User: What surface does this nanobody cover on its target, an SseB protein N-terminal domain-containing protein from Streptomyces?

Target: MRREFTALLGEFRRTAVLLPLSDDGLPLAGDFGGVRWLYTFSDEAALARFAAARGAADQEWAYERVLGARLLDAVAPALRVPCGMAVDVASPGDELLLPPISGVVPDAVAVDAGAYGEGNEQ

Starting nanobody: EVQLVESGGGLVQPGGSLTLSCAASGSISSNSAMAWYRQAPGKKRELVAGIIVLGFTAYMDSVKGRFTISRDNAKNSVYLQMNSLRAEDTAVYYCAASRRINALFSIDYWGQGTLVTVSS

The two are predicted to dock like this:
Amino acid sequence: MRREFTALLGEFRRTAVLLPLSDDGLPLAGDFGGVRWLYTFSDEAALARFAAARGAADQEWAYERVLGARLLDAVAPALRVPCGMAVDVASPGDELLLPPISGVVPDAVAVDAGAYGEGNEQ
Amino acid sequence: EVQLVESGGGLVQPGGSLTLSCAASGSISSNSAMAWYRQAPGKKRELVAGIIVLGFTAYMDSVKGRFTISRDNAKNSVYLQMNSLRAEDTAVYYCAASRRINALFSIDYWGQGTLVTVSS
């Protein structure tokens, strides 16, 4: 289980993924459980499936290609809120959540290492 | 082929407590991500709580501090402890699991549901 997660995390870190942007130029995100989840996609087909599931298939989507490691190590910390990655949402069997915990994001912004308030989850 | 069986639903007064259980069987990893969703009459099914890799848990805002998700890997089971119940918690609660160990929003397997009614 830990080995499987480490392999998935490593693969994400080495992959350039699509980061869609909202009209104001900020990363497209959803909030759940006190975490801002940045939506990221392996390819344009995955982004298109997400857009269709949200009723936005006819909209032009601005996005950047960003290395996964940069998202975890630089982008998420810059947002100043607990931030994780939600990869390939709306593609059944392909979703991957990378929560803002120690070992995933820098400890300075990991919720289980004392960032953003209490030093434990719950 | 994964089967999820919920139990523990029932009628309870406001302010009361209830524990939901979900037993997973079949070809599911004991460390797979699992969640509770609920669906109130006339509303869409919504994520209530989830537990993923390394024990990370997340809760919808309206239940945080009142509900606790937990997991017993030896029994291949997940639980939802619901305290300080309110009328708006009335819903059918579904156990949910994904083929991925870290997926809460894209669900592959659903239980049959267990009804929770909070009424005086």

Model: It covers a largely hydrophobic patch around target Phe32, Trp37, Leu97 and Pro99, a loop carrying Glu95, and the N-terminal helix around Phe5. Numbering runs sequentially along each chain, with no antibody scheme. All structures and outcomes here are computed predictions, with no laboratory measurement behind them.

User: Call the best design so far the template. Does mutating binder Ala58 to Leu raise, lower or preserve binding?

Model: It raises predicted binding, so Leu58 enters the template. In CDR2, alanine touches only target Phe32, while leucine also reaches Gly33 and Trp37. Binder Phe56 shifts from target Trp37 to Val35, and binder Tyr59 loses its backbone hydrogen bond with target Gly33. Fuller coverage of the aromatic patch probably outweighs that loss.

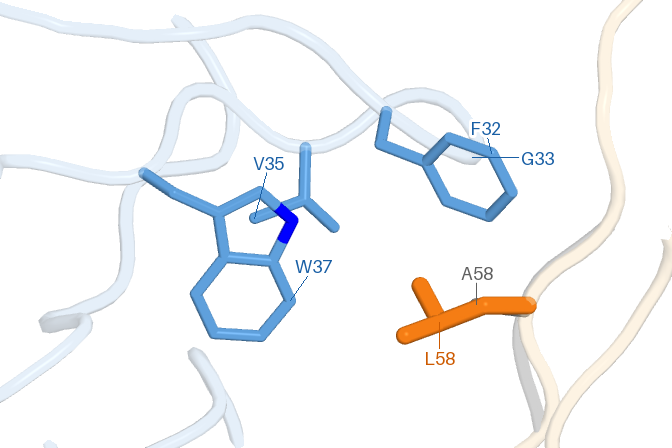
Ala58 to Leu near target Phe32, Gly33 and Trp37, with the old side chain gray, the new one orange and target residues blue. The close-ups each come from a single predicted structure, whose polar contacts are dashed; the text goes by what most predictions agree on, which may be fewer bonds.

User: Predict the consequence of Leu104 to Val for target engagement.

Model: Probably weaker engagement, so Leu104 stays. Either residue at this CDR3 position hydrogen bonds through its backbone to target Glu95, but valine loses the packing against target Leu97. Although binder Asn102 picks up a Leu97 contact, that apparently cannot replace leucine's longer reach.

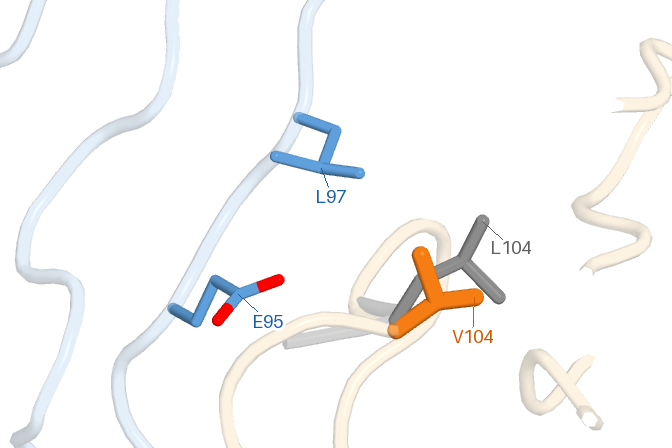
Leu104 to Val, with target Glu95 and Leu97.

User: Is Asn31 to Leu a gain-of-affinity mutation?

Model: No, it reduces predicted affinity and is dropped. Asn31 in CDR1 rests against target Met1, which leucine only grazes, and binder Phe56 loses contact with target Val35. This spot may suit a polar side chain better.

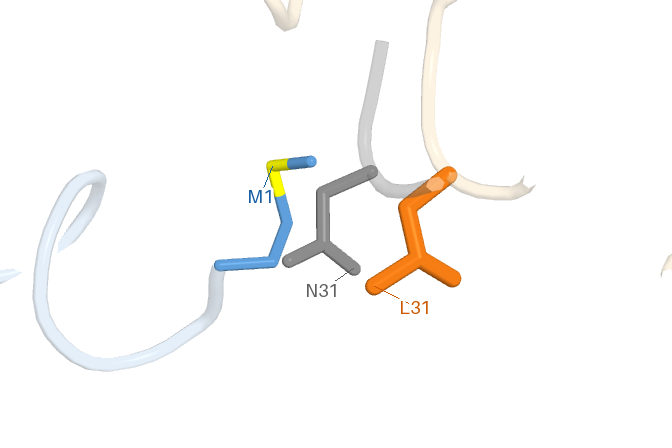
Asn31 to Leu, with target Met1.

User: Does Asn102 to Ser raise, lower or preserve binding?

Model: It raises computed binding, and Ser102 joins Leu58 in the template. This CDR3 residue keeps both hydrogen bonds to the backbone of target Leu97, while trading contact with target Phe5 for packing against Leu97. The smaller side chain plausibly fits more easily where the two backbones pair.

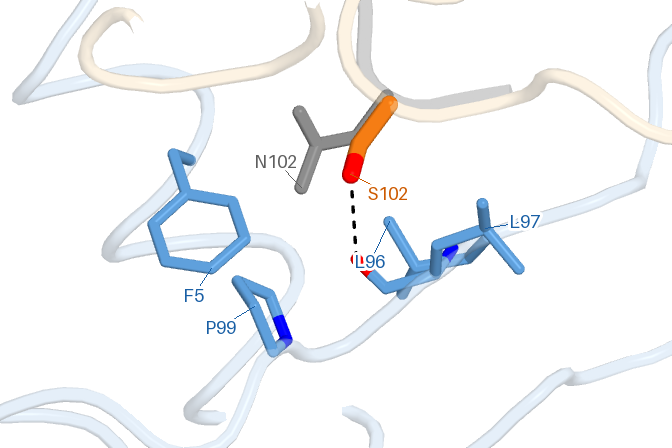
Asn102 to Ser, with target Phe5, Leu96, Leu97 and Pro99.

User: What should Leu104 to Tyr do to engagement?

Model: Much weaker engagement is expected, so the template stands. Tyrosine loses both the backbone hydrogen bond to target Glu95 and the contact with Leu97, and merely brushes Phe32. Binder Ile101 and Phe105 also come away from target Phe5 and Phe32, respectively. With valine seemingly too short and tyrosine too bulky, this site appears to be sized for leucine.

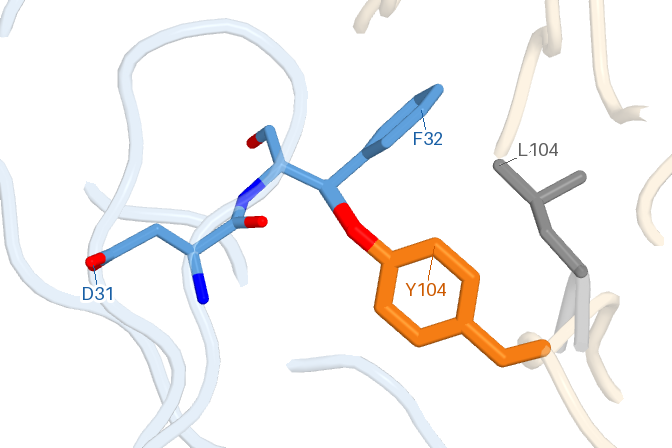
Leu104 to Tyr, with the old binder overlaid on the new pose near target Asp31 and Phe32.

User: Does Ser102 to Tyr gain affinity?

Model: No, modelled affinity falls sharply, and serine stays. Tyrosine hydrogen bonds to target Glu4 and lies against Glu4, Phe5, Leu8 and Leu96, but keeps only the backbone pairing with Leu97. Binder Ile101 loses its contacts with target Glu4 and Phe5, suggesting that the ring wins its new contacts by crowding out a neighbor.

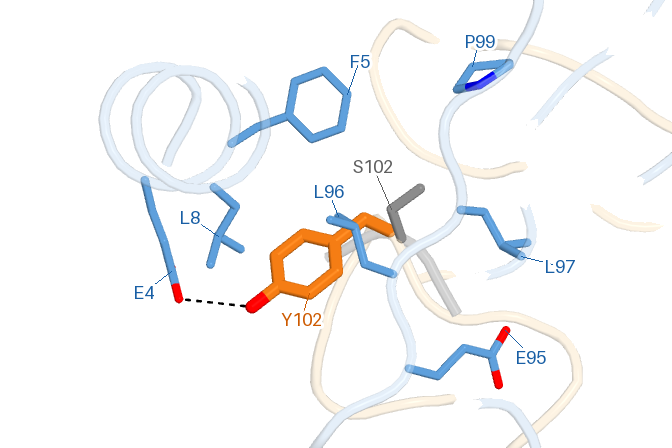
Ser102 to Tyr, with target Glu4, Phe5, Leu8, Leu96 and Leu97.

User: Indicate whether Ser102 to Arg raises, lowers or preserves binding.

Model: It greatly lowers predicted binding and is not kept. All of serine's contacts with target Leu97 give way to a hydrogen bond to the Gly93 backbone. Binder Leu104 also loses its hold on target Glu95 and Leu97. Like tyrosine, arginine seems too large for this close approach.

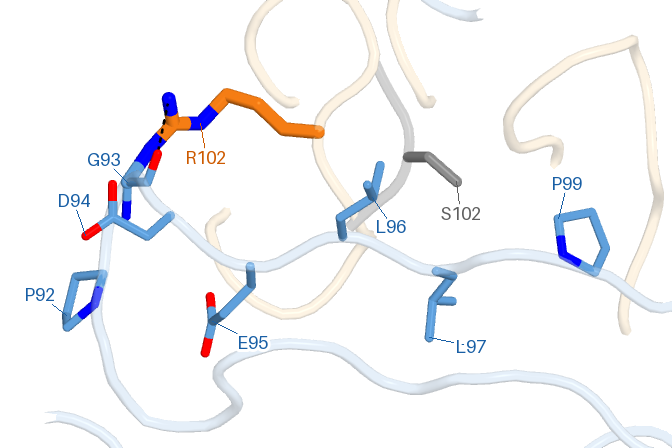
Ser102 to Arg, with target Gly93, Glu95 and Leu97.

User: Predict how Arg100 to Gln affects engagement.

Model: Probably no real change, so the template keeps arginine. In CDR3, Arg100 hydrogen bonds to the backbones of target Gly93 and Glu95 and leans on Gly93 and Asp94. Glutamine retains only the Gly93 interactions, which suggests that arginine's charge and extra contacts bring little net benefit.

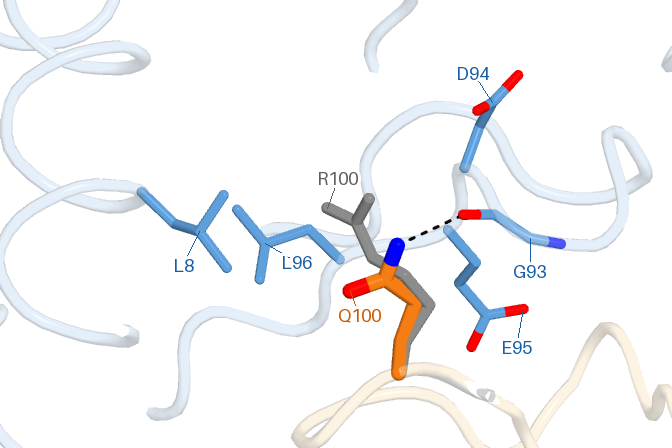
Arg100 to Gln, with target Gly93, Asp94 and Glu95.

User: Is Ile101 to Leu a gain-of-affinity mutation?

Model: No, computed affinity is about the same, and isoleucine remains. This CDR3 residue sits against Glu4, Phe5 and Leu8 on the target helix. Leucine gives up Leu8 but keeps the others, so a similar hydrophobic side chain appears adequate.

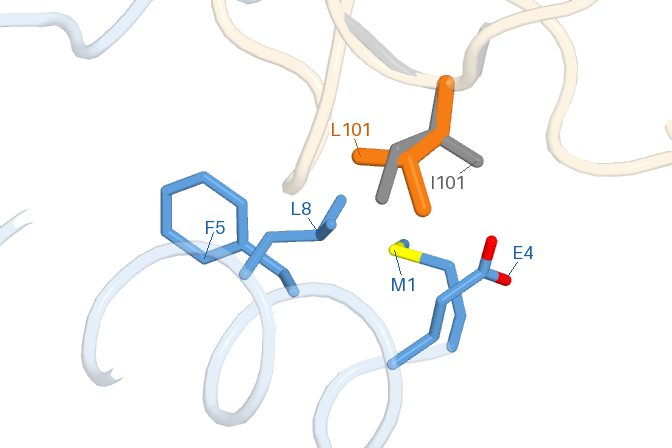
Ile101 to Leu, with target Glu4, Phe5 and Leu8.

User: Does Leu58 to Tyr raise, lower or preserve binding?

Model: It lowers predicted binding severely, so Leu58 stays. Leucine nestles against target Phe32, Gly33 and Trp37, whereas the tyrosine design cannot be placed reliably on the target. The ring may be too big, but there are no dependable contacts to confirm that.

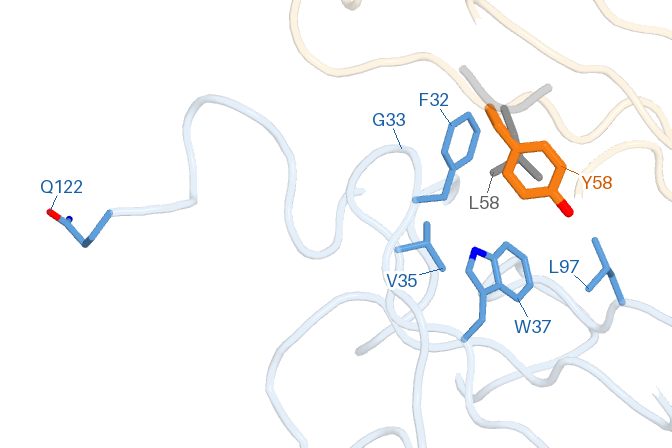
Leu58 to Tyr, with target Phe32, Gly33, Val35 and Trp37.

User: What is the likely consequence of Ala103 to Val for engagement?

Model: Much weaker engagement is predicted, and alanine is retained. In CDR3 it touches target Glu95, and valine adds Leu96. However, binder Leu104 loses its backbone hydrogen bond to Glu95, while binder Phe105 and Val53 part from target Phe32 and Met1, respectively. The branched side chain may push the loop out of position.

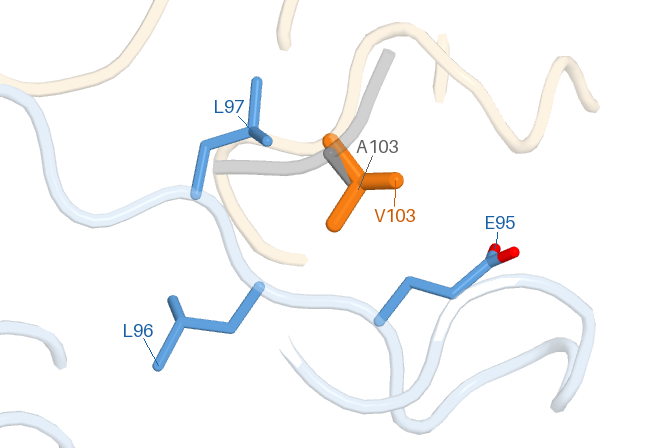
Ala103 to Val, with target Glu95, Leu96 and Leu97.

User: Does Arg100 to Ser gain affinity?

Model: Yes, predicted affinity improves, and Ser100 enters the template. Serine keeps the hydrogen bond to the target Glu95 backbone and releases Gly93 and Asp94. Binder Arg99 now hydrogen bonds to the backbone of target Pro92, and binder Leu54 meets target Phe5. A short polar residue may let the loop settle in a way that arginine and glutamine do not.

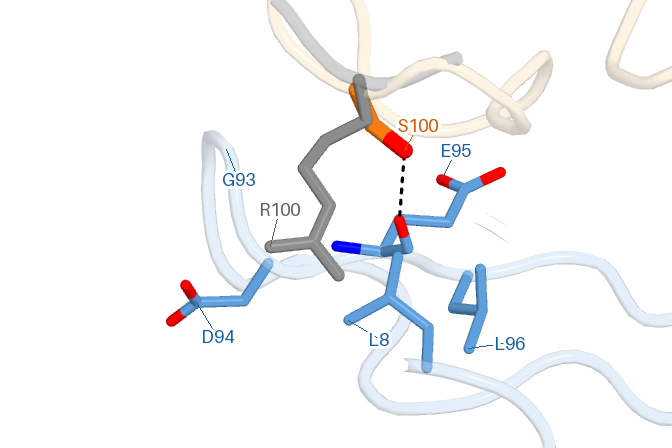
Arg100 to Ser, with target Gly93, Asp94 and Glu95.

User: Indicate whether Asp108 to Arg raises, lowers or preserves binding.

Model: It lowers modelled binding steeply, so Asp108 stays. This CDR3 aspartate only skims target Pro92 and Gly93, and arginine finds no consistent partner. Elsewhere, the hydrogen bonds from binder Arg99 to target Pro92 and from binder Leu104 to target Glu95 disappear, as does binder Phe105's contact with target Phe32. New contacts from binder Asn31 to target Glu4 and binder Ser100 to target Gly93 do not compensate. Aspartate may help hold CDR3 in shape.

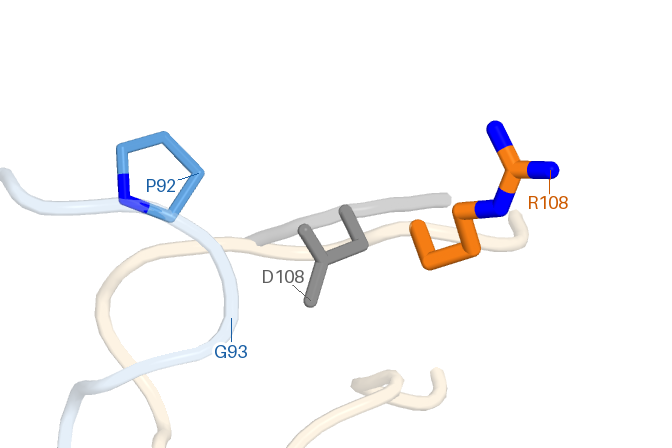
Asp108 to Arg, with target Pro92 and Gly93.

User: Predict the consequence of Asn31 to His for engagement.

Model: Probably no change, and the template keeps asparagine. Histidine rests on target Met1 as asparagine does. Both polar residues hold a contact that leucine nearly loses, which may explain why they fare alike.

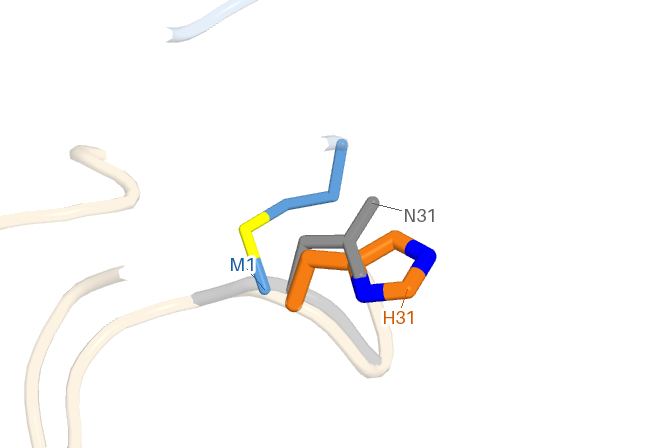
Asn31 to His, with target Met1.

User: Is Ala103 to Ser a gain-of-affinity mutation?

Model: No, it greatly reduces expected affinity and is dropped. Serine still touches target Glu95, and binder Phe56 gains target Trp37. Yet binder Arg99 and Leu104 lose their hydrogen bonds to the target, and binder Phe105 leaves target Phe32. The local contacts do not explain so large an effect, though together with valine it suggests that the loop tolerates little beyond a methyl group here.

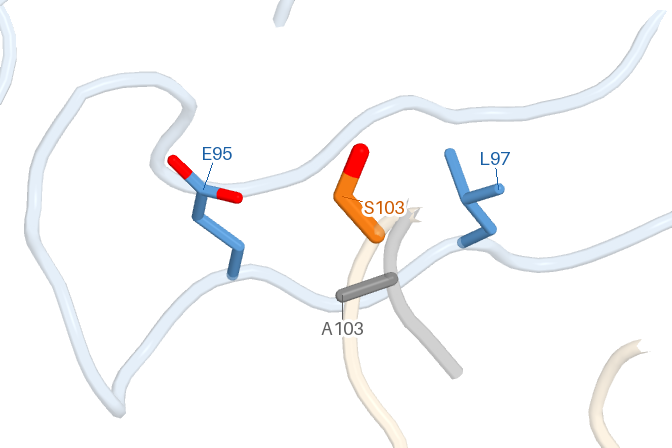
Ala103 to Ser, with target Glu95 and Leu97.

User: Which design is best overall?

Model: The one combining Ala58 to Leu, Asn102 to Ser and Arg100 to Ser. It is predicted to bind far better than the starting nanobody, and its interface is modelled with confidence.

Final nanobody: EVQLVESGGGLVQPGGSLTLSCAASGSISSNSAMAWYRQAPGKKRELVAGIIVLGFTLYMDSVKGRFTISRDNAKNSVYLQMNSLRAEDTAVYYCAASRSISALFSIDYWGQGTLVTVSS

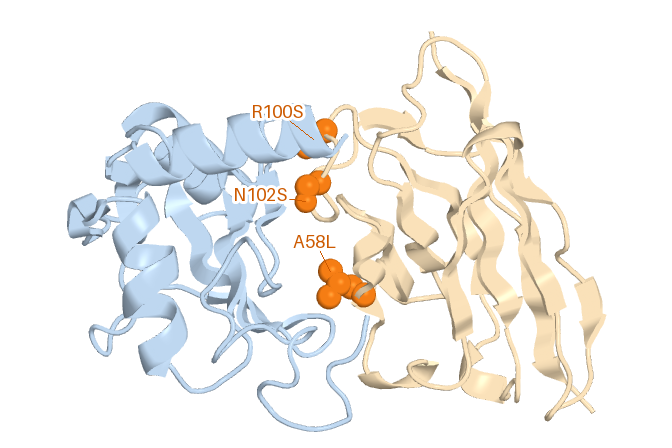
The whole final complex, with the target pale blue, the binder pale orange and side chains that differ from the start as orange spheres.

User: What does this target want from a binder?

Model: The predictions favor a CDR3 fitted closely to target Glu95 and Leu97. Binder Ser102 pairs with the Leu97 backbone, while binder Ser100, Leu104, Phe105 and Ser106 hydrogen bond to Glu95. Small residues do best at binder positions 100, 102 and 103, namely serine, serine and alanine.

They also favor medium-sized hydrophobic side chains, with binder Leu58 on target Phe32 and Trp37, binder Leu104 on target Leu97, and isoleucine or leucine at 101 against the target helix. Binder Ile52, Val53, Leu54, Phe56 and Phe105 add further nonpolar contacts, although no mutation tests them.

On the binder, the predictions argue against tyrosine at 58, 102 or 104, arginine at 102 or 108, valine at 104, leucine at 31, and even modest growth at 103. Many of the largest predicted losses coincide with a broken backbone hydrogen bond from binder Leu104 to target Glu95, so preserving the loop's fit appears to matter more than adding contacts.